User: The target is the Hha toxicity modulator TomB from Arsenophonus.

Target sequence: MEVIMDEYSPRSYDILVLKYLCDALHRDAMLTLHRTKTHWKNDLGSDQNVKFNVLIDHITDFIGQFKLKYPNNVNLFIFIDEYLDETYNLFGKPVMSLTDISDWQKMNEHLSEILTNDIKYSLSNT

Starting binder: PTTLEIIQNFNDPAARNMFLRILRWHQRRARRASARAGESDEGLINAIFARDSLEYFEDFIAKFVN

In silico complex, binder last:
């Protein structure tokens, strides 16, 4: 992107933070599954569980603040709430299936695309 | 330009602060995991993971400068 400085609105920066946090959770989860086991277990090291809980807590807290700042973004909140509900459900399980992970991954990719397009629209002002 | 330098040029103070906290968290995690990498197979996996996650963050930030 050629312009990143003064032309980004506060909201566009907030979308960028949210996009990073969601992308990071997705990447960390996929790397964990590929490197340790074919399925998620509670008995992965305690550091892994703390890491995901911290990241999910950051995402949840940031989304709460985002909704307070931009209460008119109702359609975006629908996608965000669905993503959070599924994320919380999956990372609360002792064991996930490959189907569960695939469904969550598709939802994460869809949300990430929506956020990217929101940033592009804001910059281009189409 | 370093990841720190890119973040410091963000014009929104709240965004600068948030991404600086994320950068410090990744750097701290990578340092701690590297120090423990020789202790176990889990330690080695955690060190590789932490390094790759820091690199991913740095690449994410760099993408929005181009």
């Amino acid at each position: 992107m050629e312009v990143i400085m003064d032309e980004y609105s506060p909201r566009s920066y907030d979308i960028l933070v949210l996009k990073y946090l969601c992308d990071a959770l997705h990447r960390d989860a996929m790397l964990t599954l590929h490197r340790t086991k074919t399925h998620w277990k509670n008995d992965l090291g305690s550091d892994q569980n703390v890491k995901f809980n911290v990241l999910i807590d950051h995402i949840t807290d940031f989304i709460g603040q985002f909704k307070l700042k931009y209460p008119n973004n109702v359609n975006l909140f629908i996608f965000i709430d669905e993503y959070l509900d599924e994320t919380y459900n999956l990372f609360g399980k002792p064991v996930m299936s490959l189907t569960d992970i695939s469904d969550w991954q598709k939802m994460n990719e869809h949300l990430s695309e929506i956020l990217t397009n929101d940033i592009k629209y804001s910059l281009s002002n189409t | 330009p370093t990841t720190l330098e890119i973040i410091q040029n963000f014009n929104d103070p709240a965004a600068r602060n948030m991404f600086l906290r994320i950068l410090r968290w990744h750097q701290r995690r990578a340092r701690r995991a590297s120090a423990r990498a020789g202790e176990s197979d889990e330690g080695l996996i955690n060190a590789i993971f932490a390094r790759d996650s820091l690199e991913y963050f740095e690449d994410f930030i760099a993408k929005f400068v181009n």

All structures here are predicted, and effects on binding are computed from them rather than measured.

The first candidate is Asp12→Ser, in a binder loop. The aspartate rests against the target's Pro10 and Tyr13, near the like charge of its Asp14. What happens?

Expert: The mutation is predicted to be deleterious, so the starting design stays. No reliable pose emerges, which suggests that the aspartate contributes more than the nearby repulsion costs.

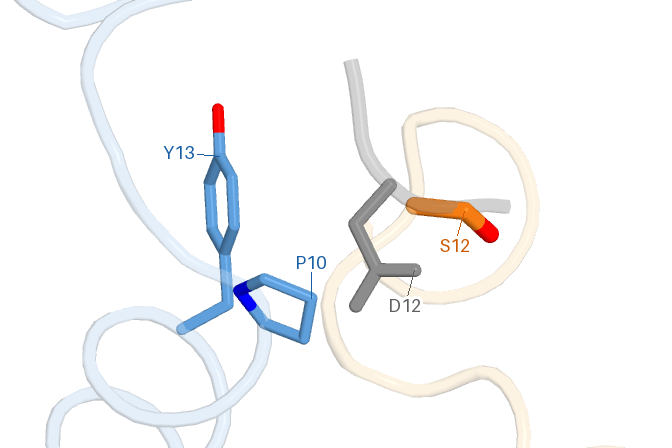
Asp12→Ser overlaid on the earlier pose, with the old side chain gray, the new one orange, and target Pro10 and Tyr13 blue. Each close-up shows one of several predicted models, with close polar atoms joined by dashes; the text counts only contacts that most of the models share.

User: What about Phe64→His, in the binder's third helix, where phenylalanine contacts target Leu16?

Expert: The calculation strongly favors it, making this the best design so far. Histidine keeps the Leu16 contact, while binder Phe49 leaves target Asp28 and Leu31. A less bulky side chain may fit better here, though the contacts do not explain so large a gain.

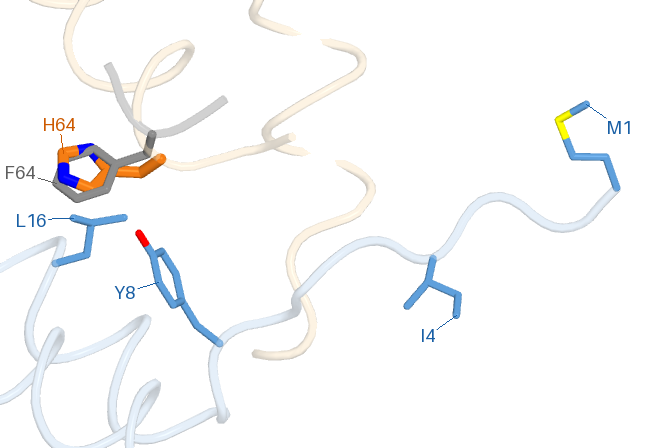
Phe64→His with target Met1, Ile4, Tyr8 and Leu16.

User: With His64 carried forward, how does Ser53→Arg fare? This third-helix serine hydrogen-bonds to target Arg27.

Expert: It is predicted to bind far worse. The binder cannot be placed with confidence, plausibly because a long, positive side chain would crowd and repel Arg27.

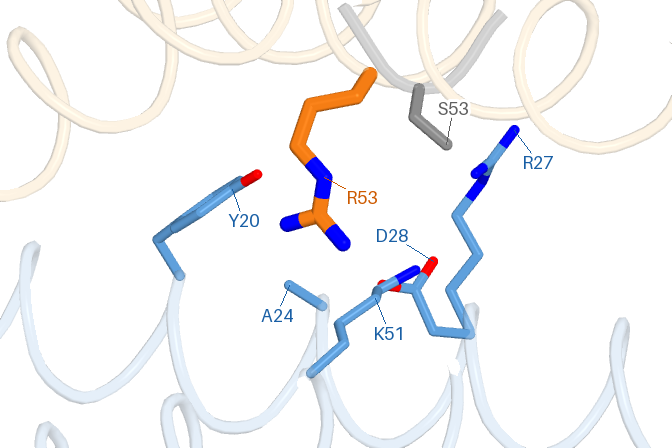
Ser53→Arg overlaid on the earlier pose, near target Ala24, Arg27 and Asp28.

User: Asn17, in the binder's second helix, has no consistent target partner. What does Asn17→Arg do?

Expert: It is strongly disfavored by the calculation. Arginine finds no steady partner either, and binder Trp25 and Arg29 lose contact with target Lys51, so the harm may be indirect.

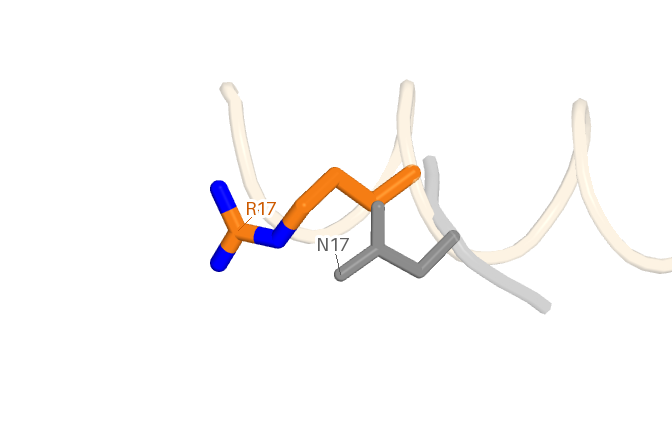
Asn17→Arg, with no target residue near enough to draw.

User: And Asp12→Ser in the His64 design? Here the aspartate has its earlier neighbors plus a salt bridge to target Lys69.

Expert: In this background the prediction is strongly deleterious. Again there is no dependable pose. Serine cannot form that salt bridge, which may add to the penalty.

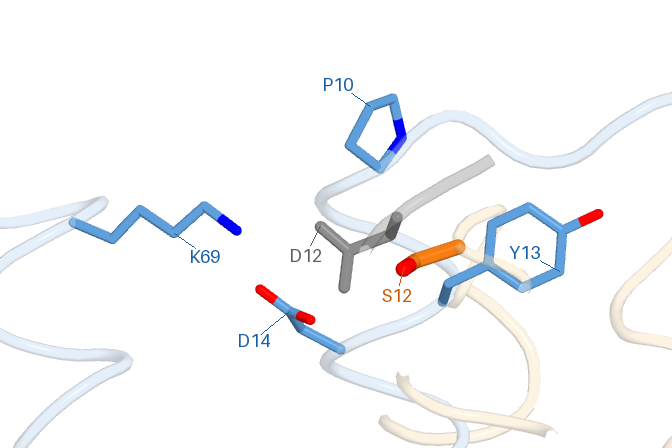
Asp12→Ser overlaid on the earlier pose, with target Pro10, Tyr13, Asp14 and Lys69.

User: Asn66→Phe changes the binder's C-terminal residue, which only grazes target Met5. What is the result?

Expert: Predicted binding is much worse. Phenylalanine merely brushes target Glu2, and the pose shifts. The binder gains a backbone hydrogen bond to target Tyr13 and a contact with Leu31, but its Asp12, Met18 and Trp25 lose target Lys69, Phe62 and Lys51, respectively. That exchange is probably a poor one.

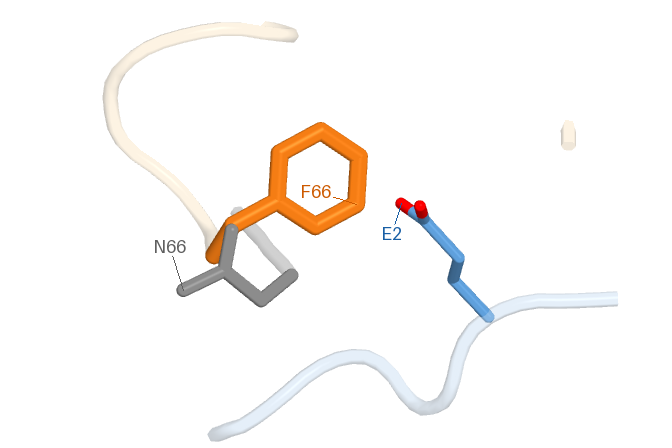
Asn66→Phe near target Glu2, with the old binder overlaid on the new pose.

User: How about Phe19→Met? This second-helix ring lies against target Leu16, Val17 and Tyr20.

Expert: The calculation disfavors it heavily. Methionine keeps Leu16 and Val17 but misses Tyr20. Binder Tyr56 picks up target Ala24, while binder Ser53 loses its hydrogen bond to target Arg27. A broad ring seems to cover this hydrophobic patch better than a flexible chain.

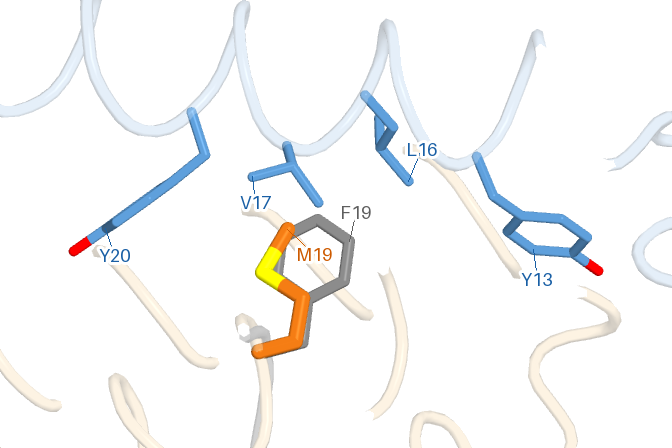
Phe19→Met with target Tyr13, Leu16, Val17 and Tyr20.

User: What of Asn46→Trp, at a third-helix position with no lasting target contact?

Expert: A large deleterious effect is predicted. No convincing complex forms, perhaps because the bulky indole does not fit beside the polar target surface nearby.

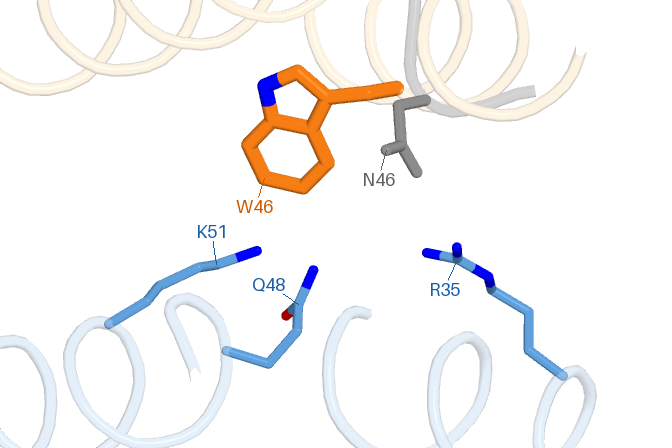
Asn46→Trp overlaid on the earlier pose, with target Arg35, Gln48 and Lys51.

User: Next is Ala14→Leu, in the second helix. Alanine only skims target Asp14, Phe62 and Lys69.

Expert: This is predicted to be beneficial and becomes the best design so far. Leucine settles against target Asp14, Phe62 and Gln65, and binder Ala15 gains a backbone hydrogen bond to that aspartate. The larger side chain probably fills space that alanine leaves empty.

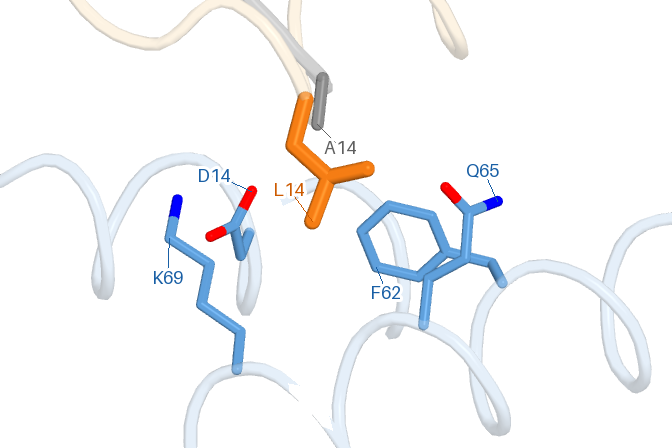
Ala14→Leu with target Asp14, Phe62, Gln65 and Lys69.

User: Building on binder Leu14 and His64, what does Phe57→Leu do? The third-helix phenylalanine touches target Tyr20.

Expert: It is predicted to be neutral, so Phe57 stays. Leucine also reaches Tyr20, suggesting that this contact does not need a ring. Binder Arg29 gains a salt bridge to target Asp47, while binder Glu42 loses one to target Arg35.

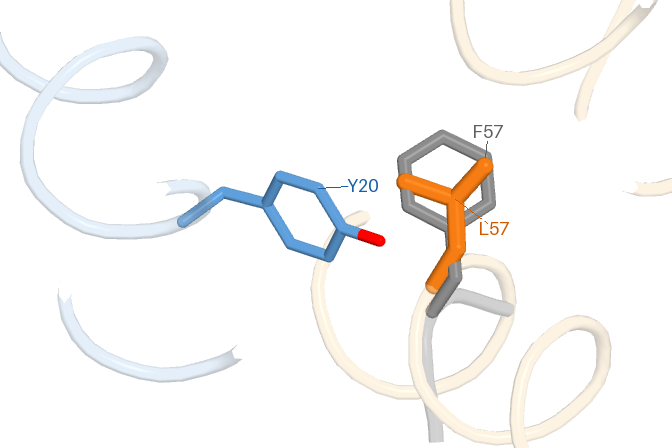
Phe57→Leu beside target Tyr20.

User: And Asn11→Pro, where the loop asparagine lightly brushes target Pro10 and Tyr13?

Expert: Predicted binding is about the same, and the mutation is not kept. Proline leans on Tyr13 and binder Met18 reaches target His58, but binder Asn46 loses a hydrogen bond to target Arg35. These changes may cancel out.

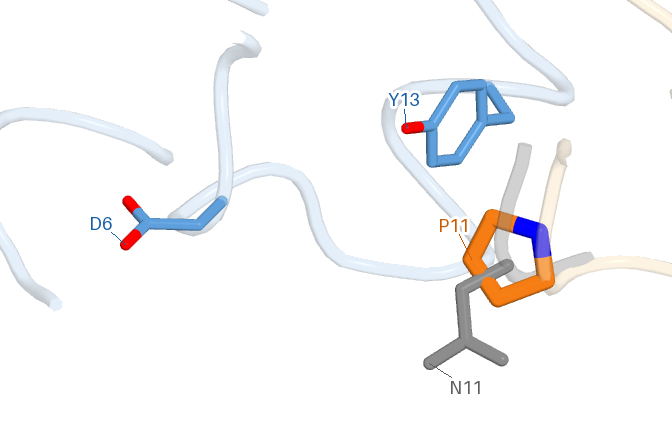
Asn11→Pro with target Asp6 and Tyr13.

User: How does Asp12→Glu compare? The binder's aspartate still contacts target Pro10 and Tyr13, sits near Asp14 and pairs with Lys69.

Expert: It is strongly disfavored by the calculation. Glutamate retains Pro10 and Tyr13 but loses the Lys69 bridge, and the pose moves, separating binder Glu42 and Phe60 from target Arg35 and Lys19. Together with the serine results, this suggests that both length and charge matter here.

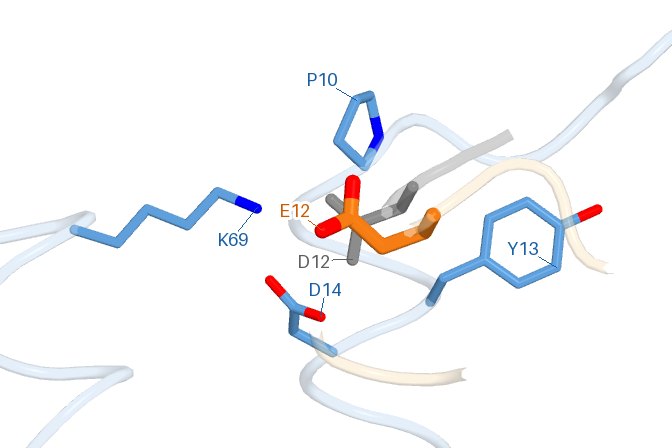
Asp12→Glu with target Pro10, Tyr13, Asp14 and Lys69.

User: Binder His64 now touches target Tyr8 and Leu16 and hydrogen-bonds to that tyrosine. What about His64→Met?

Expert: The prediction is neutral, so histidine remains. Methionine contacts target Tyr13 and Leu16 and makes a backbone hydrogen bond to Tyr8, while binder Phe19 and Phe60 lose target Tyr20 and Lys19, respectively. Histidine's particular chemistry appears dispensable, and either residue may fit more easily than phenylalanine.

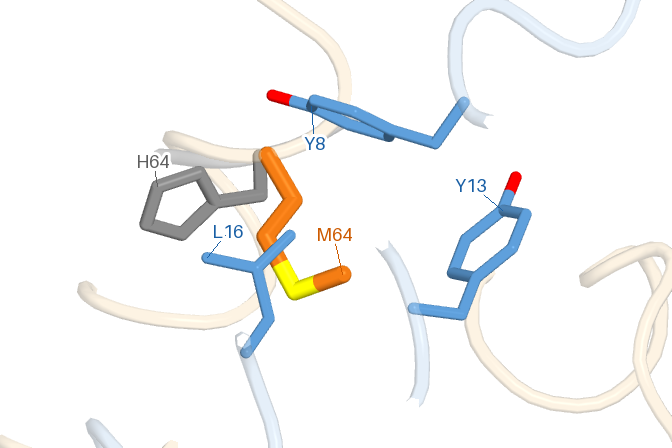
His64→Met with target Tyr8, Tyr13 and Leu16.

User: What follows from Ile22→Trp? This second-helix isoleucine nestles against target Tyr20 and Leu21.

Expert: The candidate is predicted to bind far worse. It has no trustworthy pose, probably because tryptophan is too large for this central site.

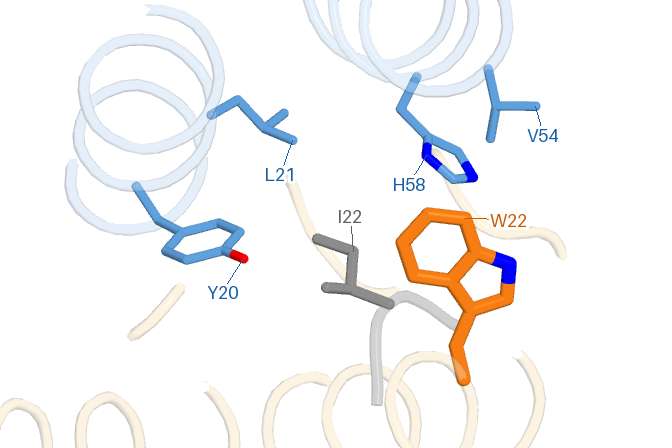
Ile22→Trp overlaid on the earlier pose, with target Tyr20, Leu21, Val54 and His58.

User: One turn along, binder Trp25 rests on target Val54. How does Trp25→Val fare?

Expert: The calculation marks it as strongly deleterious. The binder's placement becomes uncertain, and valine may simply be too short to reach Val54.

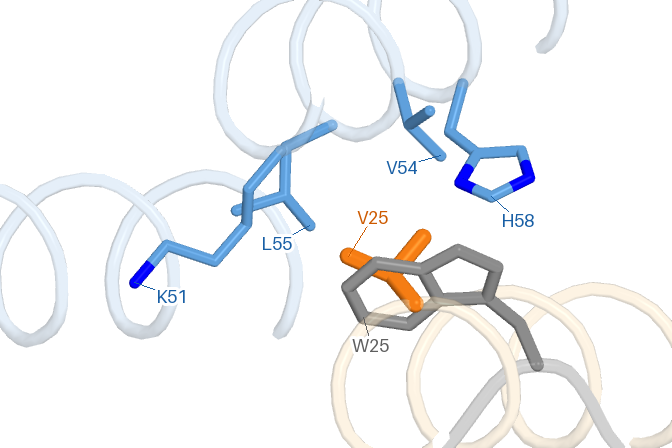
Trp25→Val overlaid on the earlier pose, with target Lys51, Val54, Leu55 and His58.

User: And Phe60→Met, in the third helix, where the ring spans target Leu16, Lys19 and Tyr20?

Expert: Much worse binding is predicted. With no reliable pose the cause is uncertain, but as at binder position 19, this patch seems to prefer a flat aromatic surface.

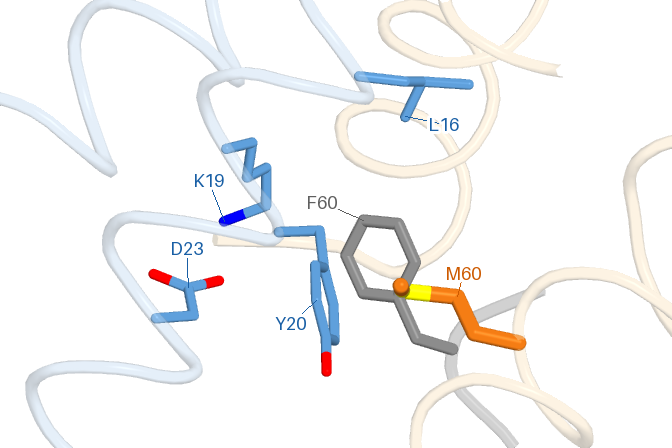
Phe60→Met overlaid on the earlier pose, with target Leu16, Lys19, Tyr20 and Asp23.

User: What does Phe49→Asp do? This third-helix phenylalanine currently lies against target Arg35.

Expert: It is favored by the calculation and is kept. Aspartate hydrogen-bonds to target Gln48 and forms a salt bridge with target Lys51. Binder Met18 gains target His58 and binder Arg29 pairs with target Asp47, while binder Glu42 and Asn46 lose their bonds to Arg35. A carboxylate likely suits this polar, partly basic area better than a ring.

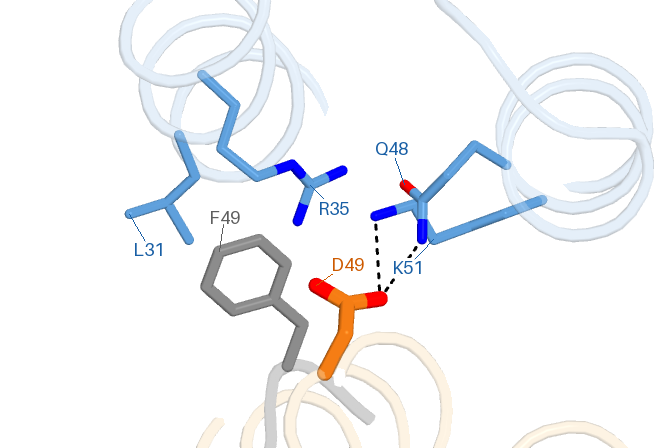
Phe49→Asp with target Leu31, Arg35, Gln48 and Lys51.

User: Which design is best overall?

Expert: It carries Ala14→Leu + Phe49→Asp + Phe64→His. It is predicted to bind far better than the start, with a confidently modelled interface.

Final binder: PTTLEIIQNFNDPLARNMFLRILRWHQRRARRASARAGESDEGLINAIDARDSLEYFEDFIAKHVN

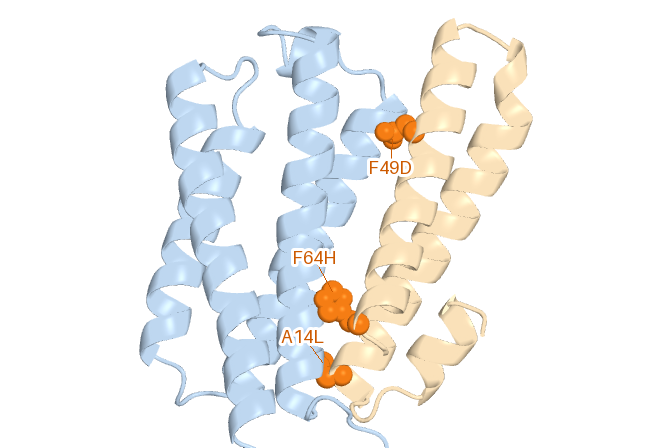
The final complex, with the target pale blue, the binder pale orange, and side chains that differ from the start as orange spheres.

User: What does this target want from a binder?

Expert: The predictions favor a closely fitted hydrophobic face over target Leu16, Val17, Tyr20 and Leu21, with phenylalanine at binder positions 19 and 60 and the compact Ile22. Beside it, they favor the large Trp25 against target Val54, and Leu14 against target Phe62. Binder position 57 accepts phenylalanine or leucine, 11 accepts asparagine or proline, and 64 does well with histidine or methionine.

Around that core, short polar side chains are favored: Asp12 by target Lys69, Asp49 by target Gln48 and Lys51, and Ser53 near target Arg27. The predictions argue against serine or glutamate at binder position 12, arginine at 17 or 53, large aromatics at 22, 46 or 66, and giving up the rings at 19, 25 or 60.